# Side-chain preferences of a minibinder against BamE

The target is the outer membrane protein assembly factor BamE from Pseudomonadota, with the sequence: MKPGSFNAALLAASLAFAGLQGCATRLEMGVPPRLDRLAQLTPHVSTRNDVLLTLGEPRGYGAAHLDPGFKQQRVWLYEHSVSEGKDIQLTMLLVFFSGELYDGYMWFADALNLKQHSAGKGK

The starting design is an 88-residue minibinder: MKLKLFFKSPEERKKKIDSIGFEYDLPPDEKELREFSSPSGISAEEYEELREDLILNALVARAYMKKHGLDPGSFSSEDFDESLFEEQ

Co-folded model of the target and the binder:
């Protein structure tokens, strides 16, 4: 009469109630990039495997052709986002490669608050 | 910490972005993304659009540094030089 699916439904309902009642409920997507470990990497020396061992699995992969006169670069994307109320905080780390070799990084963090973003606070 | 956009118009931004070929597979589980964004009031589509804008702006900055002979090696939003987004 009460298969395991019934227990899953009860757990989902409990989580929904907790979420509605939490005034500081925090949801996270992804894993914080290991920005503290970037100093272990040396451009043009560290390999893709070195980056994998140092920073872990990226959340995404890409390729960028930054200028017609440049070679295409492989890009690894690390993402971590936190949702709290109407605010979403995004942290993103892009790691670049020339062939098999690490070629530096760019990281940024920004708030994805549509009300604040569209209210003319654009700084 | 903010990444500021210094494009004077949408046309100038599009022109810079069109000069950069970028393809990526950043696969959020569609279910995960929808569950993450809905309680905050931001749709999954809105989140993805804002994320893509931030990524493209970072790529434009890197392209600018490489084109002007600057070392694009390592860069953070705290070290961001607004002059790197100068438009012609």
């Amino acid at each position: 009469m009460k298969p395991g699916s019934f227990n899953a439904a009860l757990l989902a309902a409990s989580l929904a109630f907790a979420g509605l009642q939490g005034c500081a409920t925090r949801l996270e997507m992804g894993v914080p990039p290991r920005l503290d470990r970037l100093a272990q990497l040396t451009p043009h020396v560290s390999t893709r495997n070195d980056v994998l061992l140092t920073l872990g699995e990226p959340r995404g992969y890409g390729a960028a052709h930054l200028d017609p006169g440049f070679k295409q670069q492989r890009v690894w994307l690390y993402e971590h986002s936190v949702s709290e109320g109407k605010d979403i905080q995004l942290t993103m780390l892009l790691v670049f490669f020339s062939g098999e070799l690490y070629d530096g990084y760019m990281w940024f963090a920004d708030a994805l608050n549509l009300k604040q973003h569209s209210a003319g606070k654009g700084k | 910490m903010k990444l500021k956009l210094f494009f004077k118009s949408p046309e100038e931004r599009k022109k810079k972005i069109d000069s950069i070929g970028f393809e990526y597979d950043l696969p959020p589980d569609e279910k995960e993304l929808r569950e993450f964004s809905s309680p905050s009031g931001i749709s999954a589509e809105e989140y993805e659009e804002l994320r893509e804008d931030l990524i493209l702006n970072a790529l434009v900055a890197r392209a600018y540094m490489k084109k002007h002979g600057l070392d694009p090696g390592s860069f953070s939003s705290e070290d961001f030089d607004e002059s790197l987004f100068e438009e012609q």

The site lies mainly on BamE's β-strands. The binder's first strand pairs with target Tyr61, Ala63 and His65, and its second helix sits near target Met29 and Ser83. Its third helix crosses a largely hydrophobic surface that includes target Leu66, Met92, Phe96, Met106 and Phe108. Target Arg59, Glu79 and Asp103 supply charges.

All structures and binding effects described here are predictions, and none has been measured. Each design is compared with the reference, the best design so far, from which it is made.

## G21N

G21N is predicted to be beneficial. In the binder's first strand, Asn21 keeps the backbone hydrogen bond that glycine makes with target His65, while elsewhere binder Tyr24, Ser40 and Ile55 gain contacts. Because the local pairing is unchanged, the benefit may come from a less flexible residue steadying the strand. This design becomes the reference.

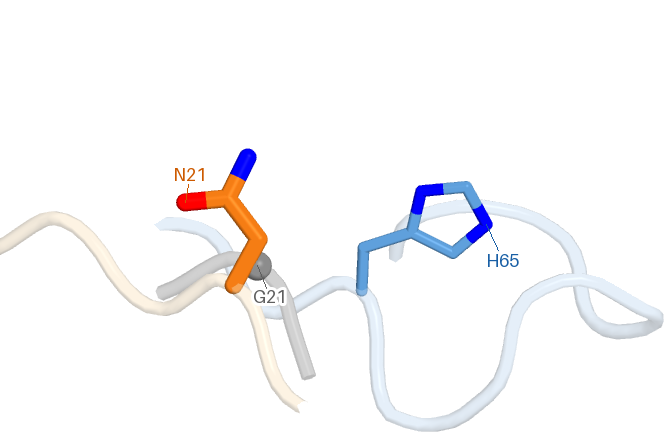
G21N beside target His65, with the old side chain in gray, the new one in orange and the target in blue. These views use one predicted model apiece and draw its polar contacts as dashes; only those that persist from model to model count as bonds in the text.

## P27N

P27N leaves predicted affinity about the same. The loop proline rests against target Arg59, which asparagine only grazes. Binder Glu32 gains a salt bridge to that arginine, possibly offsetting the loss. The mutation is not retained.

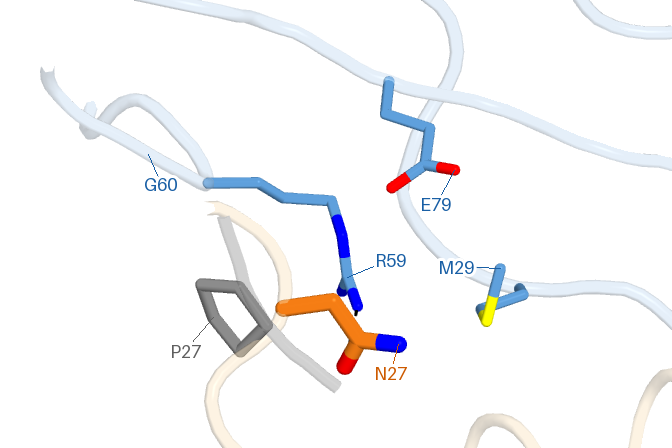
P27N with target Met29, Arg59, Gly60 and Glu79.

## L54F + R62Y + K66W + S74I

Predicted affinity falls with L54F + R62Y + K66W + S74I. In the third helix, binder Arg62 and Lys66 both form salt bridges with target Asp103. Their aromatic replacements remain against the target but cannot pair with its charge. Binder Phe54 extends to target Leu90 and Met92, and position 74 stays peripheral. The added nonpolar contact may fail to repay the lost salt bridges, though no mutation is isolated.

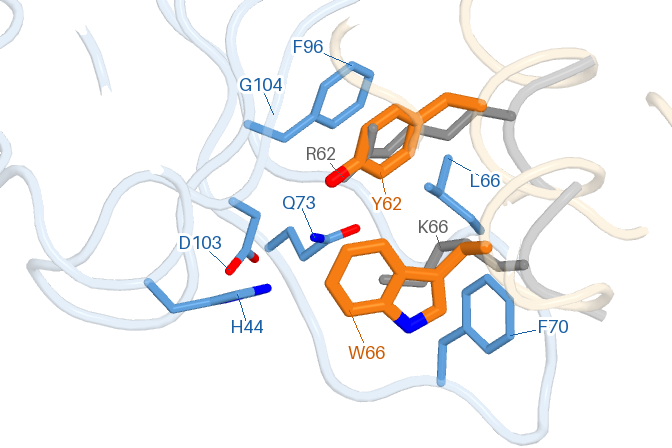
R62Y and K66W near target His44, Leu66, Phe70, Phe96 and Asp103.

## L26F + G41L + D53G + G73K

L26F + G41L + D53G + G73K is predicted to be deleterious. Phenylalanine at loop position 26 trades target Leu77 for Gly60, and binder Lys73 settles against target Tyr105. Neither Leu41 nor Gly53 holds a steady contact with BamE. The cost could lie within the binder, since glycine tends to destabilize a helix and replacing a loop glycine can strain a turn.

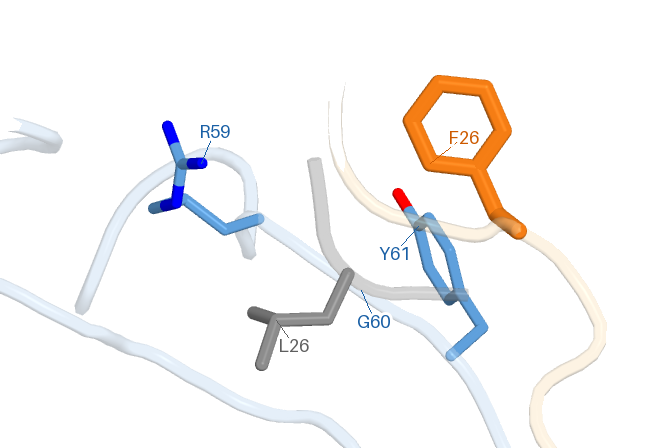
L26F with target Arg59, Gly60 and Tyr61, the old binder superimposed on the new pose.

## Y24R

The predicted effect of Y24R is neutral. The first-strand tyrosine lies against target Leu77, whereas arginine only skims that area. Binder Leu26 and Pro27 also lose contacts, while Asp25 and Glu32 gain some. The ring appears dispensable, and the reference stands.

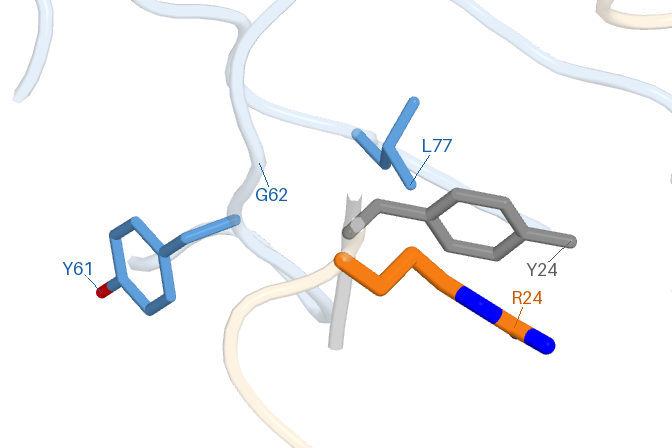
Y24R with target Tyr61, Gly62 and Leu77.

## N21G + E23K + P28E + D53N

With N21G + E23K + P28E + D53N, predicted affinity falls sharply. The restored Gly21 loses its backbone bond to target His65, although binder Lys23 still pairs with target Ala63. Binder Glu28 gives up proline's contact with target Met29, and position 53 remains off the interface. Undoing G21N probably contributes, but glycine does pair with His65 in the starting design, so the other mutations may matter too.

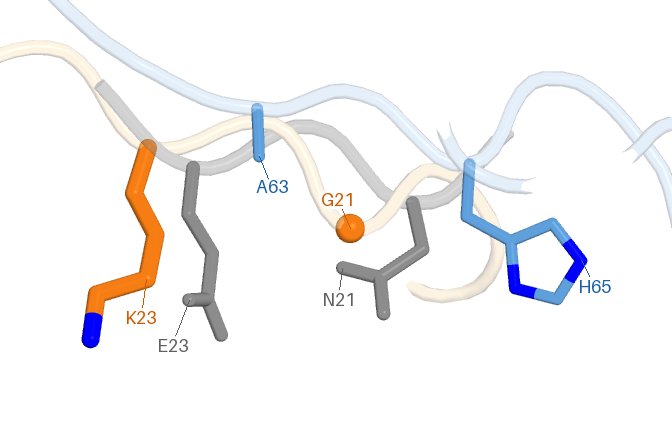
N21G and E23K opposite target Ala63 and His65.

## N21I + F36N + P39L

N21I + F36N + P39L lowers predicted affinity. Binder Phe36, in the second helix, fills a patch formed by target Leu27 to Met29, Ser81 to Ser83 and Ile88. The small, polar asparagine makes no lasting contact there. Binder Leu39 also loses proline's contact with target Leu27, while Ile21 preserves the strand pairing. Removal of the ring is the likeliest cause, though it is not tested alone.

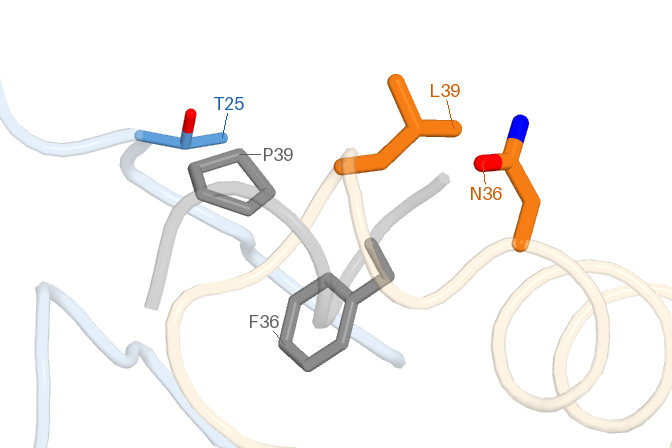
F36N and P39L near target Thr25, the old binder superimposed on the new pose.

## F7L + R51V + A61L + F75L

F7L + R51V + A61L + F75L is predicted to be strongly deleterious. From the third helix, binder Arg51 forms a salt bridge with target Glu79 and lies along Leu90 and Met92; the short, uncharged valine reaches only Met92. Binder position 75 loses both target Met106 and its backbone bond to Trp107. These losses plausibly outweigh the closer contact of binder Leu61 with Met106. Position 7 is away from the interface.

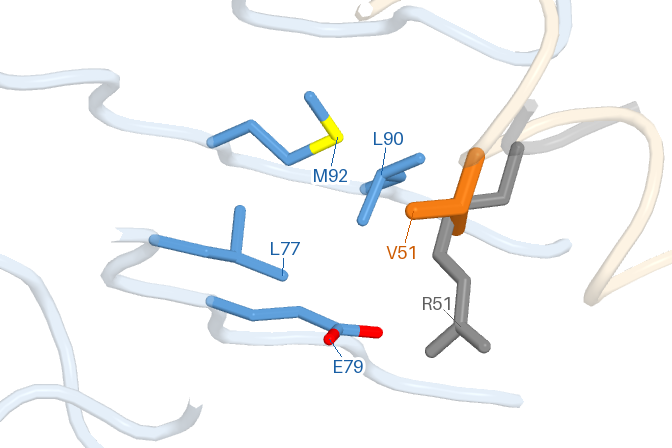
R51V with target Leu77, Glu79, Leu90 and Met92.

## L26F + S40A + F75Y

Predicted affinity holds steady with L26F + S40A + F75Y. Here binder Phe26 keeps target Arg59 and Leu77 and adds Gly60, Glu79 and Met92, while binder Tyr75 adds target Phe108. In the second helix, Ala40 loses serine's hydrogen bonds to target Ser83 and Gly85. Gains and losses may cancel, and the reference is unchanged.

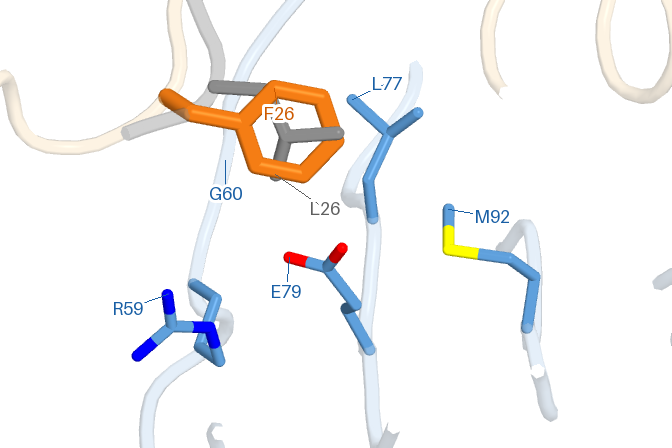
L26F among target Arg59, Gly60, Leu77, Glu79 and Met92.

## L26W + L33F + L50Y + A58F

L26W + L33F + L50Y + A58F is predicted to be neutral. Binder Trp26 exchanges target Leu77 for Gly60 and Glu79, and binder Phe33 stays on target Met29. In the third helix, Tyr50 hydrogen-bonds to target Asp110 and Phe58 reaches target Met106. The extra aromatic bulk brings no net gain, perhaps because binder Phe36 and Ser40 cede contacts, and it is not kept.

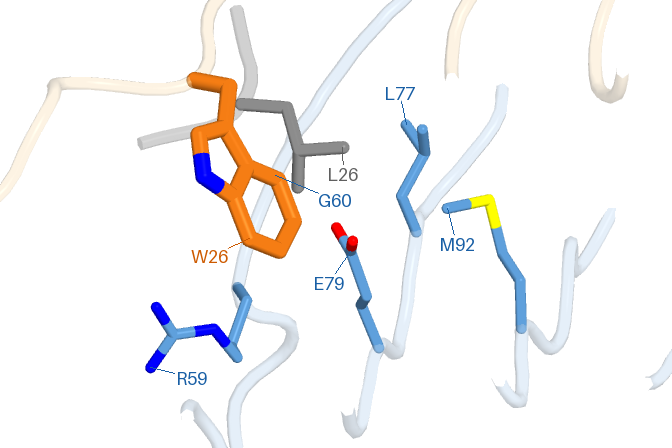
L26W among target Arg59, Gly60, Leu77, Glu79 and Met92.

## P28E

On its own, P28E makes little difference to predicted affinity. The loop loses its contact with target Met29, and nothing else shifts. That contact seems expendable, so P28E alone is unlikely to explain the sharp fall in the earlier design containing it. The reference still carries only G21N.

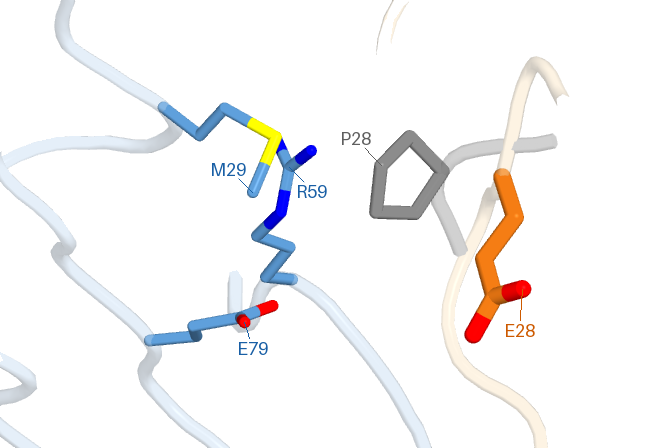
P28E with target Met29, Arg59 and Glu79.

## P27N + P39N + R62W

Predicted affinity rises with P27N + P39N + R62W. Binder Asn39 retains proline's contact with target Leu27 and adds hydrogen bonds to Thr25 and Ser83. Binder Trp62 forfeits the salt bridge to target Asp103, but spreads over Leu66, Phe96, Asp103, Gly104 and Met106 and hydrogen-bonds to Gln73. Binder Asn27 gains a backbone bond to target Arg59.

Since P27N alone is neutral, the other mutations are the likelier contributors, although they cannot be separated. Asparagine offers donors that proline lacks, and tryptophan combines a broad nonpolar face with a donor of its own. All three mutations pass into the new reference.

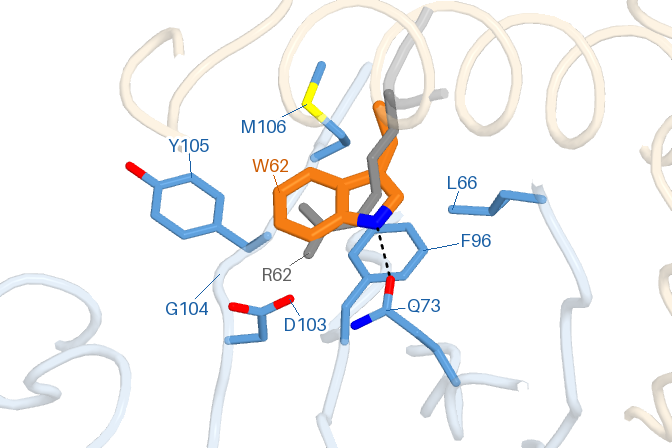
R62W with target Leu66, Gln73, Phe96, Asp103 and Met106.

## E32Y + E45R + E49G + L54Y

For E32Y + E45R + E49G + L54Y, the prediction is neutral. Binder Tyr32 replaces a salt bridge to target Arg59 with hydrogen bonds to Ser81 and Ser83, and binder Tyr54 bonds to target Asp110. Positions 45 and 49 have little contact with BamE. Tyr32 takes up target Leu27 and Glu28 as binder Phe36 loses them, suggesting that contact is largely redistributed. These mutations are not retained.

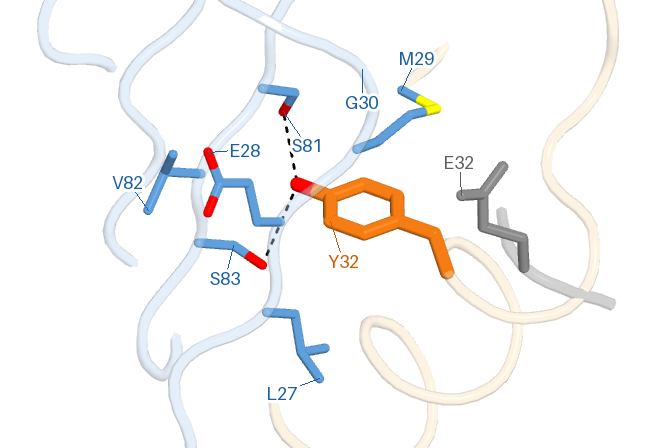
E32Y with target Leu27, Glu28, Met29, Ser81 and Ser83.

## E23V + L26M + P72G + F75Q

E23V + L26M + P72G + F75Q is predicted to be beneficial. In the reference, binder Leu26 touches target Arg59 and Met92; the flexible methionine also reaches Gly60, Leu77 and Glu79. Binder Val23 keeps the backbone bond to target Ala63, and its β-branched side chain suits a strand. Binder Gln75 exchanges contact with target Met106 for a backbone bond to Trp107, possibly helped by the freedom of nearby binder Gly72. Any of these could contribute, and all four enter the reference.

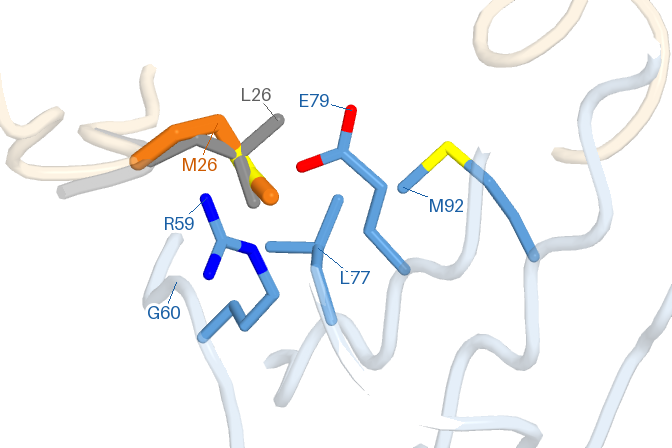
L26M among target Arg59, Gly60, Leu77, Glu79 and Met92.

## A61I

Predicted affinity is essentially unchanged by A61I. Alanine in the third helix already touches target Met106, and isoleucine finds no further partner. Extra size seems to offer little here, so alanine stays.

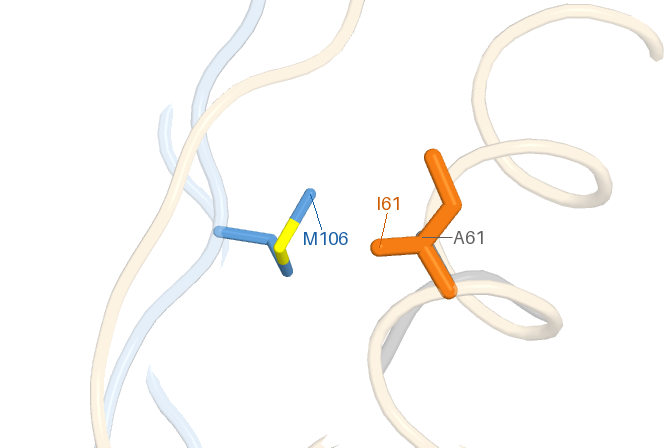
A61I beside target Met106.

## I55V + K67L + D71E

Predicted affinity falls with I55V + K67L + D71E. Shortening binder Ile55 to valine draws it back from target Leu77 and Met92. Binder Glu71 hydrogen-bonds to target His44 but loses aspartate's contact with Pro43 and backbone pairing with Tyr105. Binder Leu67 gains target Asp67 and Phe70. Looser helix packing or the lost pairing could account for the decline.

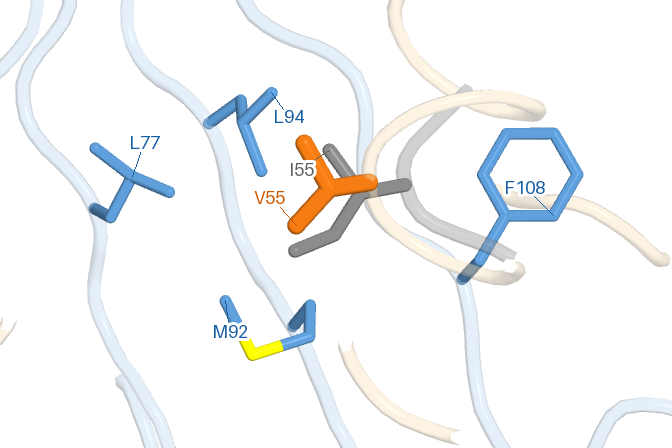
I55V with target Leu77, Met92, Leu94 and Phe108.

## I20H + F22L + F36H + Y47R

I20H + F22L + F36H + Y47R produces a large fall in predicted affinity. Binder Phe22 covers target Ala63, Ala64 and Val75, a patch that leucine scarcely reaches. Binder His36 keeps only part of phenylalanine's footprint. Binder Arg47 loses tyrosine's hydrogen bonds to target Glu79 and Ser81 and most of its nonpolar contact. Meanwhile, binder His20 takes over the bond to target His65 from Asn21. The three aromatic replacements probably explain the fall, in unknown proportions.

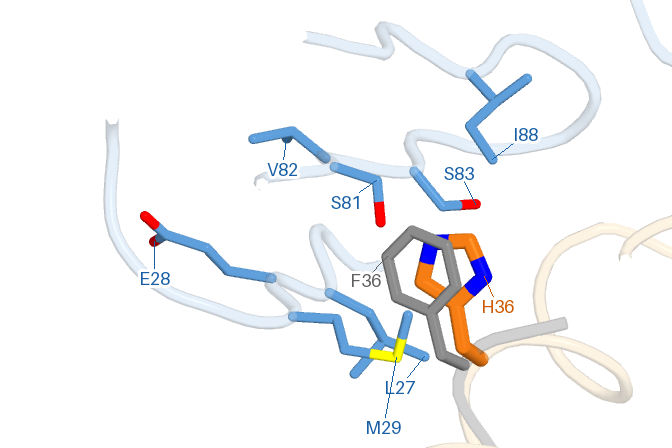
F36H with target Leu27, Met29, Ser81, Ser83 and Ile88.

## F22Y + E35D + S40A + G72A

The combination F22Y + E35D + S40A + G72A is predicted to be highly deleterious. Binder Tyr22 retains only target Ala64, and binder Ala40 loses hydrogen bonds to target Gly85 and Asp87. Positions 35 and 72 remain marginal. Because S40A also occurs in an earlier neutral design, suspicion falls on F22Y, whose hydroxyl may fit poorly in a nonpolar patch.

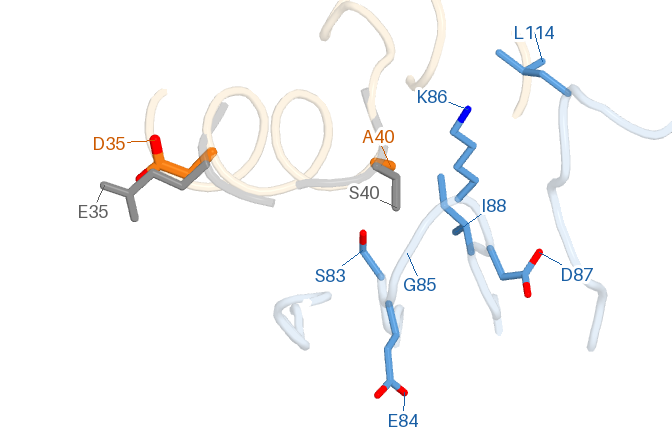
S40A and E35D with target Ser83, Gly85, Lys86, Asp87 and Ile88.

## F22H

With F22H alone, predicted affinity falls steeply. Histidine keeps target Ala64 but loses Ala63 and Val75, as tyrosine does. This mutation isolates the importance of binder Phe22. Together with the leucine and tyrosine designs, it suggests that the patch favors a ring that is both large enough and wholly nonpolar.

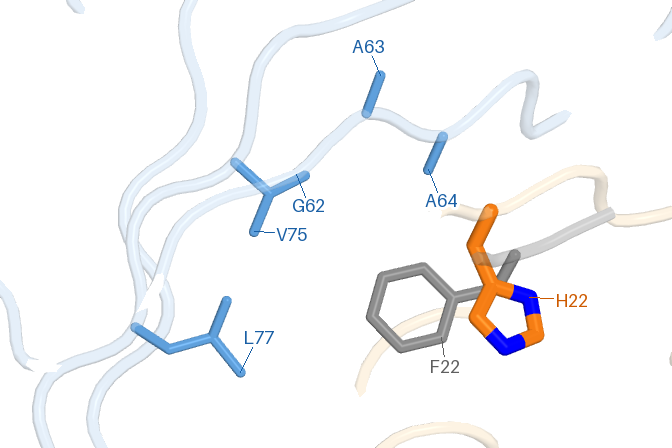
F22H with target Gly62, Ala63, Ala64, Val75 and Leu77.

## The resulting design

The best design overall carries G21N + E23V + L26M + P27N + P39N + R62W + P72G + F75Q. Its predicted binding is far better than that of the starting design, and its interface is modelled with confidence.

Its sequence is: MKLKLFFKSPEERKKKIDSINFVYDMNPDEKELREFSSNSGISAEEYEELREDLILNALVAWAYMKKHGLDGGSQSSEDFDESLFEEQ

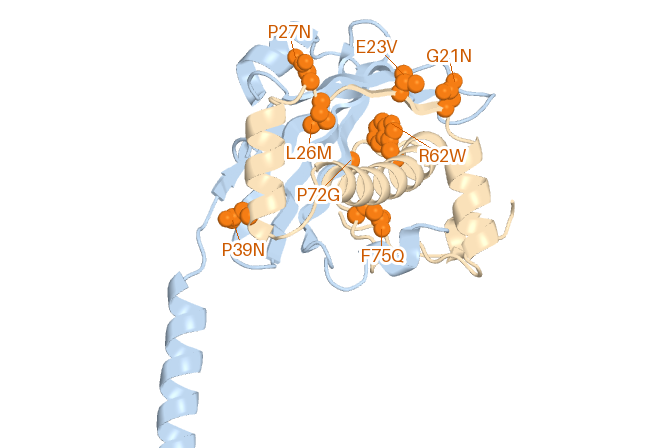
The whole final complex, with BamE in pale blue, the binder in pale orange and side chains that differ from the start as orange spheres.

## What BamE wants from a binder

The predictions favor backbone pairing in two places: binder positions 21, 23 and 25 with target His65, Ala63 and Tyr61, and binder positions 71, 73 and 75 with target Tyr105 and Trp107. Asparagine is preferred to glycine at 21, and the clearest side-chain requirement is phenylalanine at 22.

Evidence from combined mutations supports keeping binder Phe36 in its broad patch, Tyr47 and Arg51 engaged with target Glu79, and binder Ile55 against the hydrophobic surface. The favored combinations also place a flexible methionine at 26, a hydrogen-bonding asparagine at 39 and tryptophan at 62.

The predictions argue against smaller or more polar residues at 22 and, less directly, against shrinking 36, 51 or 55 or replacing the ring at 47. Added bulk at 33, 50, 54, 58 or 61 brings no predicted gain in the designs examined, so preserving the aromatic contacts and strand pairing appears more useful than enlarging side chains.